# An antibody at the proline loop of an NTF2 family protein

A proline, set in a loop between a histidine and a glutamate, was the landmark of this site on a nuclear transport factor 2 (NTF2) family protein from Lolliginicoccus. The binder was an antibody Fv, whose mutations were each tried on the best design so far. Every structure here was computed rather than measured, as was every gain, loss or tie.

The target, possibly one domain of the full protein: MDTSRSANRLPELRGTGVPAVAGDDAIAVVRAFLAALERGDVEAASRGLHPEVELRIVPFRPIEGIAPVLRQLRKAASLISSMDITIHSIAANGETVLTERTHRIALLGSIELEFWMCGTFELADGSIAVWRDRFDLAEMTASMIRGVGTALSRLQIEQSPRR

The starting antibody: VH: QVQLVQSGSELKKPGASVKVSCKASEYTFDDYLMNWVKQAPGQGFEWMGWIFPGQGKLTYAQGFTGRFVFSLDTSVSTAYLQISSLKAEDTATYYCANSSKNRIIYWGQGTTVTVSS VL: DVVMTQTPPSLPVNPGEPASISCRSSQSPLHSRSRTYHHWYLQKPGQSPQLLIYKVSNRASGVPDRFSGSGSGTDFTLKISWVEAEDVGVYFCSQSRNGRSTFGGGTKLEIK

The predicted pose of the binder on its target:
């Protein structure tokens, strides 16, 4: 039996009072948001955020509301020279999206950081209403030390008078 | 002090349109959601949806997705509710109300729209 | 949609006596981080609503400490430890998870 006709009968997804965004659609929203962050496009990232968005970096207090969240994103964009996001795993349960990611950033053009994290995104009205990331502060500190160390090694190779 | 001042009450015939205004002052208009809430005579509150000045995003509650239109004029910090093709069931007091941190905080004084022959 | 069911719909009380209003939501207003977006409003006769209690138990500015809110899961309660004449009006519970508000049907508090 031909299954193409069955696929054309998906429920129409509208804003209020309709079934939640399907899992593949929720994953697509989160992927687009992370891609915008990766390229430093704060305006594109903002279009994926709910006006009542909540950003939490565990264990710190959440930042509530899109205006303060965007202020934090703009501040970060001014300090980060480049970012690469590798998504190791991504899965949805209804409007909840779980991710395992590694971020590689260059601070101030020279300090390279790499840190692993798990993040939860909850969607409402087709936009990200909860953005909660968790990473190990000890691992982040170690990555910072290694990033500085690597930068210093490159300077030593270039500047050091090795006989 | 936050103030939400709504336009005056209106008497309309069925099939007409009405546009209720809500002028905001004493806060950053672009940082808060503006909600619209209906209270039919002798009834409780029915949330109609919100509009967000900061992004121009909006959402309508179920039942308010047709004849009801939210809009903004950010140059004068004013939100609007337009109801077209008025029916007798639209007779109610309509409130604007701002919200932040997932709660409604301040309400306008209400605008009563009466739809009668 | 989250449905809020309030009881009782009418509450006649003698001045000085305690009062209690119950609100049940069809879905928990609890966020995954233990924040609960449940609120209470008072609409005094001829006035627009005013925020009374937010996020279950926090009194809004200017609200007397004889008002208290409590609850968890889907069940929430507003208590007035003693009723005064100025407390007359209609009390509404509300939930507002993800910015989408729904309201209870109201409880009319009256002096006997």
């Amino acid at each position: 039996m031909d299954t193409s006709r069955s696929a054309n009968r998906l429920p129409e997804l509208r804003g209020t009072g309709v079934p939640a965004v399907a899992g593949d659609d929720a994953i697509a929203v989160v992927r687009a948001f992370l891609a915008a962050l990766e390229r430093g496009d704060v305006e594109a990232a903002s279009r994926g955020l709910h006006p009542e968005v909540e950003l939490r970096i565990v264990p710190f207090r959440p930042i509530e509301g899109i205006a303060p969240v965007l202020r934090q994103l703009r501040k970060a964009a001014s300090l980060i020279s480049s970012m690469d996001i590798t998504i190791h795993s991504i899965a949805a349960n209804g409007e909840t999206v779980l991710t395992e990611r590694t971020h590689r950033i260059a601070l101030l053009g020279s300090i390279e950081l790499e840190f692993w994290m798990c993040g939860t995104f909850e969607l409402a009205d087709g936009s990200i209403a909860v953005w909660r990331d968790r990473f190990d502060l000890a691992e982040m500190t170690a990555s910072m030390i290694r990033g500085v160390g690597t930068a210093l090694s490159r300077l030593q190779i270039e500047q050091s008078p090795r006989r | 002090q936050v103030q939400l001042v709504q336009s005056g009450s209106e008497l309309k015939k069925p099939g007409a349109s009405v546009k209720v205004s809500c002028k905001a002052s004493e806060y950053t208009f672009d940082d808060y959601l503006m909600n619209w809430v209906k209270q039919a005579p002798g009834q409780g509150f029915e949330w109609m949806g919100w509009i967000f000045p900061g992004q121009g995003k909006l959402t309508y509650a179920q039942g308010f997705t047709g004849r009801f239109v939210f809009s903004l004029d950010t140059s004068v910090s004013t939100a609007y509710l337009q109801i077209s093709s008025l029916k007798a069931e639209d007779t109610a007091t309509y409130y604007c109300a701002n919200s932040s941190k997932n709660r409604i905080i301040y309400w306008g004084q209400g605008t009563t729209v009466t739809v009668s022959s | 949609d989250v449905v809020m069911t309030q009881t009782p719909p009418s509450l006649p009380v003698n001045p000085g006596e305690p009062a209690s209003i119950s609100c049940r939501s069809s879905q928990s207003p609890l966020h995954s981080r233990s924040r609960t977006y449940h609120h209470w409003y008072l609409q005094k006769p001829g006035q627009s609503p005013q925020l009374l209690i937010y996020k279950v138990s926090n009194r809004a500015s200017g609200v007397p400490d004889r008002f208290s809110g409590s609850g968890s899961g889907t069940d929430f309660t507003l208590k007035i430890s003693w009723v005064e004449a100025e407390d007359v009006g209609v009390y509404f519970c509300s939930q507002s998870r993800n910015g989408r508000s729904t309201f209870g049907g109201g409880t009319k508090l009256e002096i006997k």

Antibody residues carry HC (heavy chain) or LC (light chain), and residues without a prefix belong to the target. Numbering is sequential along each chain and follows no antibody scheme.

In the starting model, HC Leu33, HC Trp50 and HC Phe52 gathered around the proline, Pro51. HC Gln55 and HC Lys57 hydrogen-bonded to the target backbone just before it, while the light chain formed salt bridges with Glu64, Glu122 and Asp125.

## The Pro51–Glu52 loop and its surroundings

The first variant, HC N102Y in CDR-H3, was about level with the starting design by the score and was set aside. The asparagine had rested against Glu52, and the tyrosine did likewise, adding a hydrogen bond from its backbone. HC Lys101 also gained a backbone bond to Glu52 and HC Leu58 reached Leu13, but LC Asn98 left Ala124. The larger ring apparently fitted without offering a net advantage.

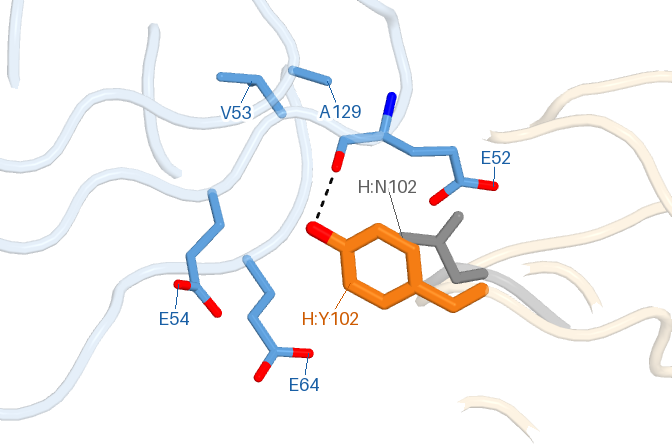
HC N102Y with the old binder laid onto the new pose, showing the old side chain in gray, the new one in orange and target residues, including Glu52, Glu54 and Glu64, in blue. Dashes in these pictures mark polar contacts in a single prediction; the description keeps to bonds found in a majority of the models.

HC F52K, in CDR-H2, was far inferior by the score. The phenylalanine had lain against Pro51 and Ile66, and with lysine the complex could not be modelled reliably. A flexible, charged side chain was probably a poor substitute for a flat ring on these nonpolar residues.

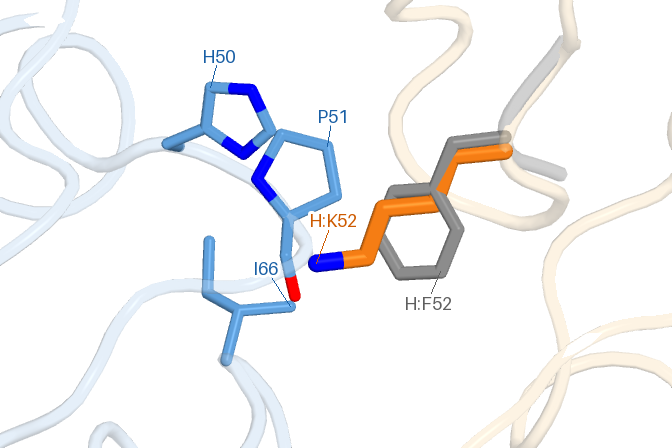
HC F52K laid onto the earlier design's pose, beside His50, Pro51 and Ile66.

Combining HC S100N, LC R35L and LC R100Q also gave a far inferior score. HC Ser100 had only grazed Glu52, whereas LC Arg35 had paired with Glu64 and LC Arg100 with Asp125. No dependable binding arrangement emerged. Removing two salt bridges or crowding CDR-H3 might have been responsible, but the effects could not be separated.

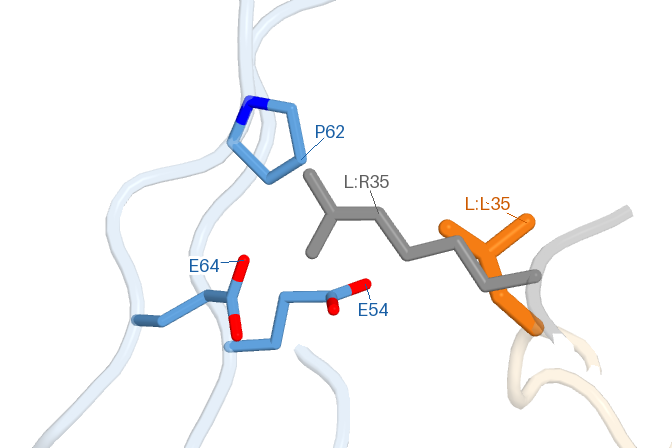
LC R35L laid onto the earlier design's pose, near Glu54, Pro62 and Glu64.

The score was essentially unchanged by HC S99R, HC N102Q and LC R33K together, so the starting design stayed. HC Arg99 turned the serine's faint contact with Glu52 into packing and a salt bridge. HC Gln102 kept the packing on Glu52 and bonded to its backbone, while LC position 33 traded a marginal contact with Arg56 for one with Arg132. However, the antibody shifted, and HC Lys101 and LC Lys55 both lost Glu64. Gains at one glutamate may have been cancelled at the other.

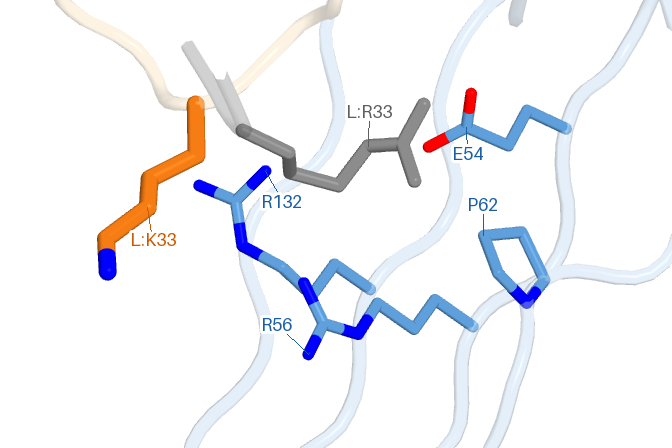
LC R33K with Glu54, Arg56, Pro62 and Arg132.

## The target's strands and the Pro51–Ile66 patch

LC R97L, in CDR-L3, was neither superior nor inferior by the score and was not kept. The arginine's salt bridge with Glu122 disappeared and the leucine found no lasting partner, although HC Lys101 gained its backbone bond to Glu52. The bridge seemed dispensable, as ion pairs can be when water competes for both charges.

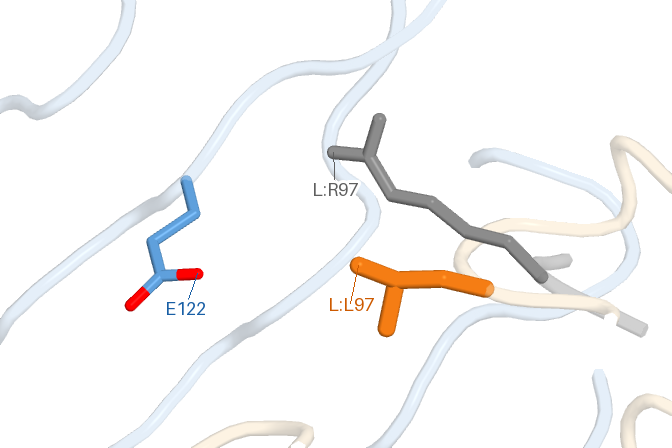
LC R97L and the target's Glu122.

Another tie came from LC S32G in CDR-L1, again leaving the starting design in place. The serine had brushed Arg132, whereas the glycine hydrogen-bonded to it through its backbone as the antibody repositioned. Glycine's flexibility may have allowed that bond while making the loop costlier to order.

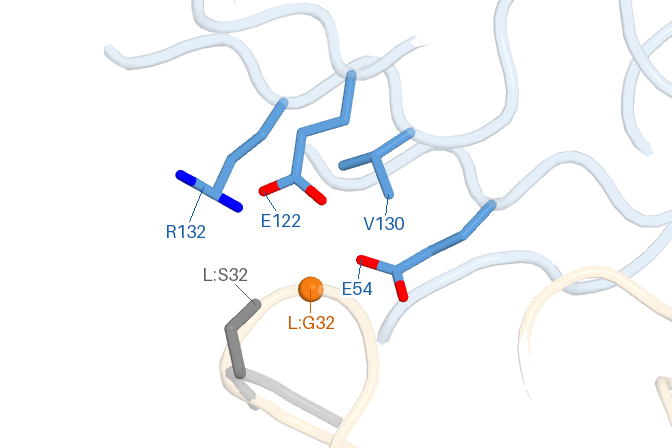
LC S32G among Glu54, Glu122, Val130 and Arg132.

The variant carrying HC F52I, LC Y37F and LC N98S proved far inferior by the score. It altered the ring on Pro51 and Ile66, removed the hydroxyl that had bonded to Glu54, and shortened the side chain lying against Ala124. The model gave no trustworthy placement. Isoleucine is nonpolar but may not have covered the patch as a ring did, though either light-chain mutation could also have mattered.

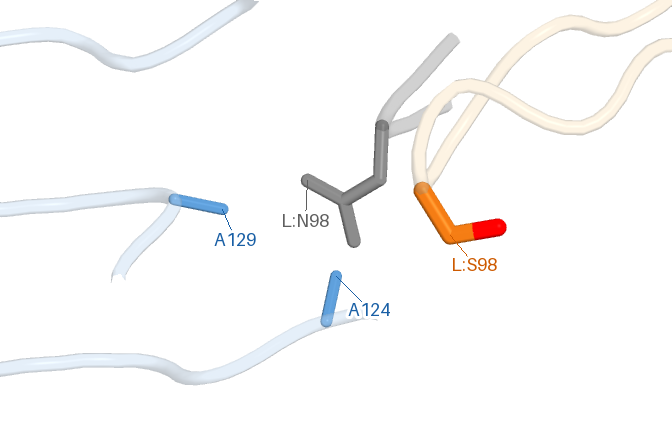
LC N98S laid onto the earlier design's pose, next to Ala124 and Ala129.

With HC F52N, LC Y37V and LC R100I, the score was likewise far inferior. The original residues had engaged the Pro51–Ile66 patch, Glu54 and Asp125, respectively, and the new complex was too uncertain to interpret. Every replacement of HC Phe52 had accompanied a large drop, suggesting that the ring mattered, but only the lysine was tested alone.

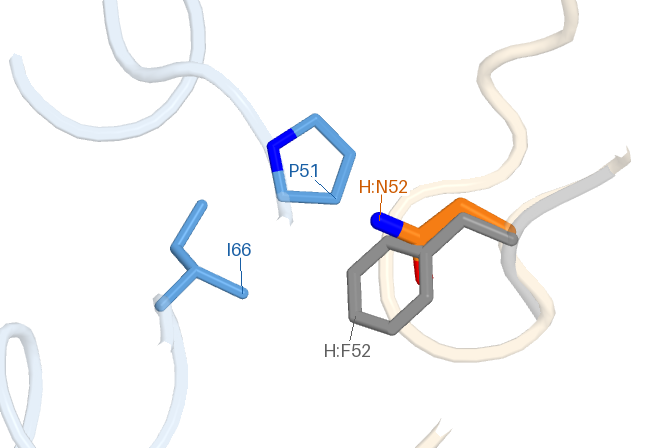
HC F52N laid onto the earlier design's pose, facing Pro51 and Ile66.

## The heavy-chain face

HC S100A, in CDR-H3, was superior by the score and became the best design so far. Serine and alanine both made only glancing contact with Glu52. Neighbouring HC Lys101 gained the backbone bond to Glu52, but that bond had also appeared in tied variants, so the contacts did not fully explain the gain. Alanine may have favored a useful loop shape.

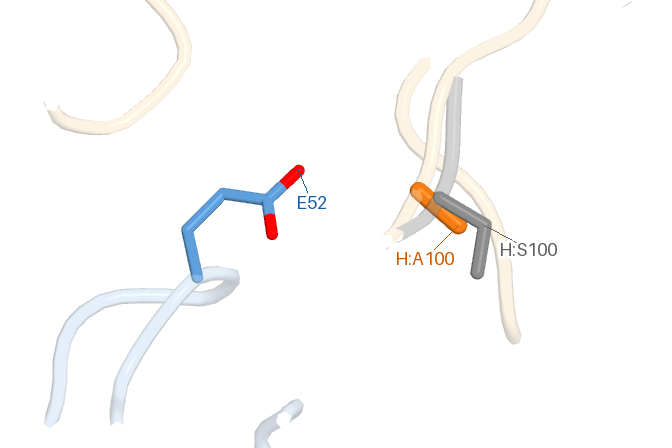
HC S100A beside Glu52, with the old binder laid onto the new pose.

Adding HC T59Q in CDR-H2 made the design inferior by the score, and threonine was retained. Both residues leaned on Asp125, but with glutamine the antibody moved: HC Asp31 met Ala67 and HC Trp50 lost His50. The longer side chain may have nudged the tryptophan away from a more valuable contact.

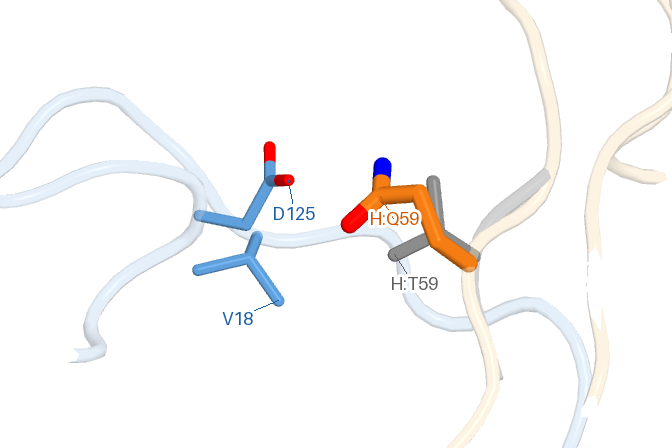
HC T59Q near Val18 and Asp125, with the old binder laid onto the new pose.

HC L33E, in CDR-H1, was far inferior to the best design so far by the score. Leucine had nestled against Pro51 and Glu52, while the glutamate variant had no convincing docked structure. It presumably spoiled a nonpolar contact and brought a negative charge toward an acidic residue.

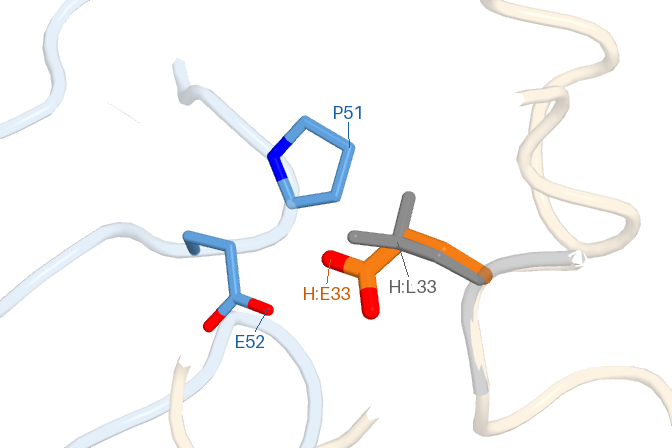
HC L33E laid onto the earlier design's pose, against Pro51 and Glu52.

A far inferior score also followed HC Q55E with LC Q27R and LC S32T. HC Gln55 had bonded to the backbone of Ser46; the glutamate still bonded to that residue but sat near the like charge of Glu43. LC position 27 had no stable contact either way. LC Ser32, which in the best design so far bonded to Glu54, became a threonine that merely skimmed Glu122. The antibody shifted, again gaining the HC Asp31 contact with Ala67 and losing that of HC Trp50 with His50. Repulsion and lost contacts were plausible causes, though no mutation was isolated.

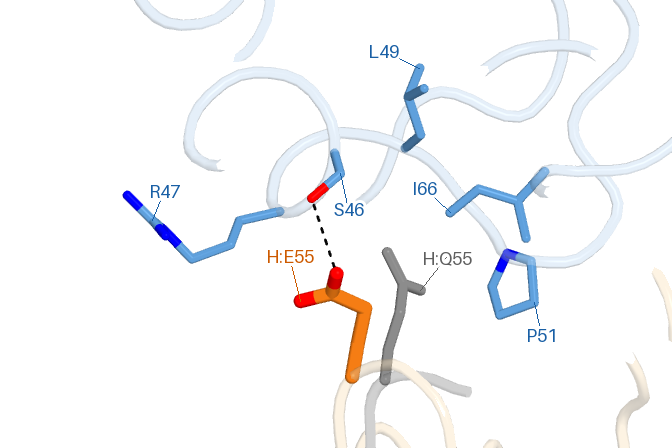
HC Q55E with Ser46, Arg47, Leu49, Pro51 and Ile66.

HC L33Y came out far inferior by the score. The leucine's packing on Pro51 and Glu52 gave way to a complex that could not be placed with confidence. Since both an acid and an uncharged ring fared badly here, the position probably needed leucine's compact, nonpolar shape.

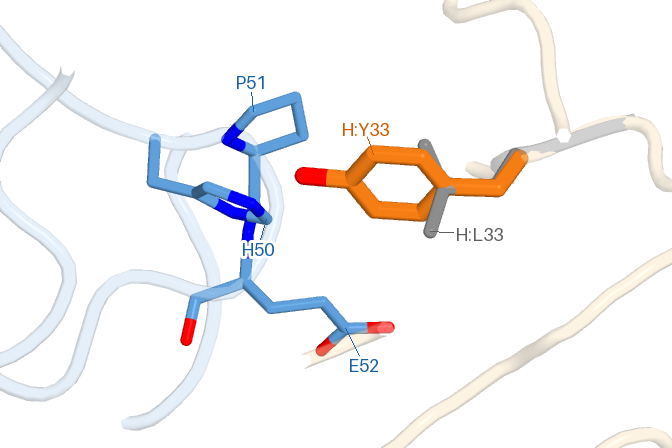
HC L33Y laid onto the earlier design's pose, by His50, Pro51 and Glu52.

## Around Glu64

HC K101E, in CDR-H3, was superior by the score and joined HC S100A in the best design so far. Lysine and glutamate made the same backbone hydrogen bond to Glu52, which needs no particular side chain. The new carboxylate also lay close to Glu64, normally an unfavorable arrangement, so the contacts did not account for the improvement.

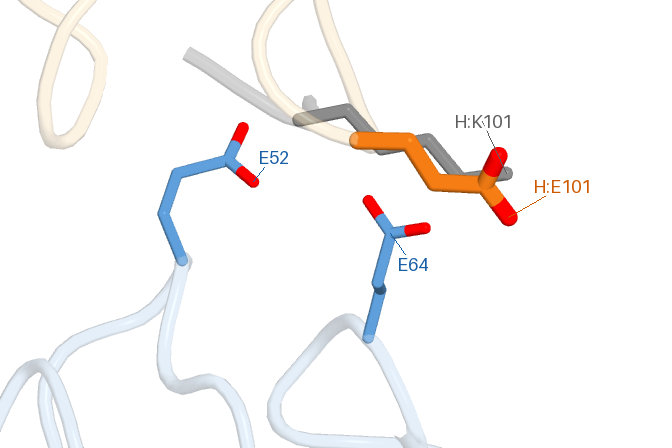
HC K101E with Glu52 and Glu64.

On that background, LC S32R, LC R35Y and LC R97N together gave a superior score and were all kept. LC Ser32 had by then been hydrogen-bonding to Glu122; the arginine packed against that residue instead and preserved a backbone bond to Arg132. LC Tyr35 gave up the arginine's salt bridge with Glu64 but lay across both Pro62 and Glu64. LC Asn97 had no persistent contact, where arginine had only just reached Glu122. Elsewhere, HC Glu101 settled against Glu64 and LC Asn98 lost a backbone bond to His50. Broader packing may have outweighed the lost polar bonds, but the credit belonged to the set.

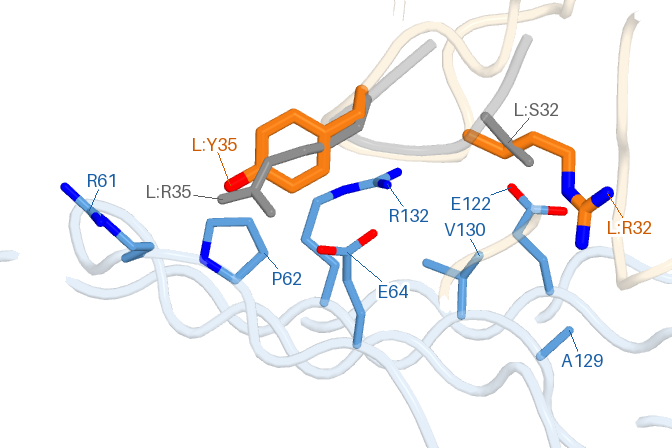
LC S32R and LC R35Y with target residues including Pro62, Glu64, Glu122 and Arg132.

## What this target wants

The best design overall carried HC S100A, HC K101E, LC S32R, LC R35Y and LC R97N. It was far superior to the start by the score, and its interface was predicted with confidence.

Its sequence: VH: QVQLVQSGSELKKPGASVKVSCKASEYTFDDYLMNWVKQAPGQGFEWMGWIFPGQGKLTYAQGFTGRFVFSLDTSVSTAYLQISSLKAEDTATYYCANSAENRIIYWGQGTTVTVSS VL: DVVMTQTPPSLPVNPGEPASISCRSSQSPLHRRSYTYHHWYLQKPGQSPQLLIYKVSNRASGVPDRFSGSGSGTDFTLKISWVEAEDVGVYFCSQSNNGRSTFGGGTKLEIK

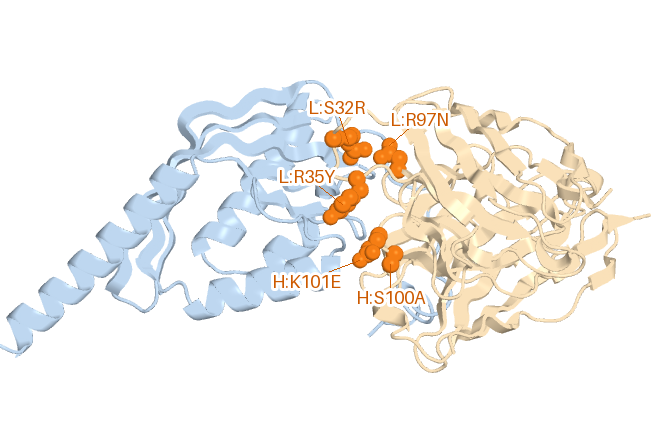
The whole final complex, with the target in pale blue, the antibody in pale orange and side chains that differ from the start as orange spheres.

The predictions favored a close nonpolar fit around Pro51: leucine at HC 33, phenylalanine at HC 52 reaching Ile66, and tryptophan at HC 50 resting on His50. Beside this core, the hydrogen-bond donors HC Gln55 and HC Lys57 held the backbone of Ser46, Arg47 and Leu49. CDR-H3 gripped Glu52 through the backbone of HC 101 and HC 102, and did better with alanine at HC 100 and, unexpectedly, glutamate at HC 101.

On the light chain, the predictions favored LC Arg32 against Glu122 and LC Tyr35 over Pro62 and Glu64, as a set with LC Asn97. LC Tyr37 ended up hydrogen-bonded to Glu64, and salt bridges persisted from LC Lys55 to Glu64 and from LC Arg100 to Asp125, though none of these was tested alone.

The predictions argued against charge or extra bulk at HC 33, loss of the ring at HC 52, glutamine at HC 59 and, less certainly, an acid at HC 55. Although the site was rich in acidic residues, preserving the fit around the proline appeared to matter more than adding salt bridges.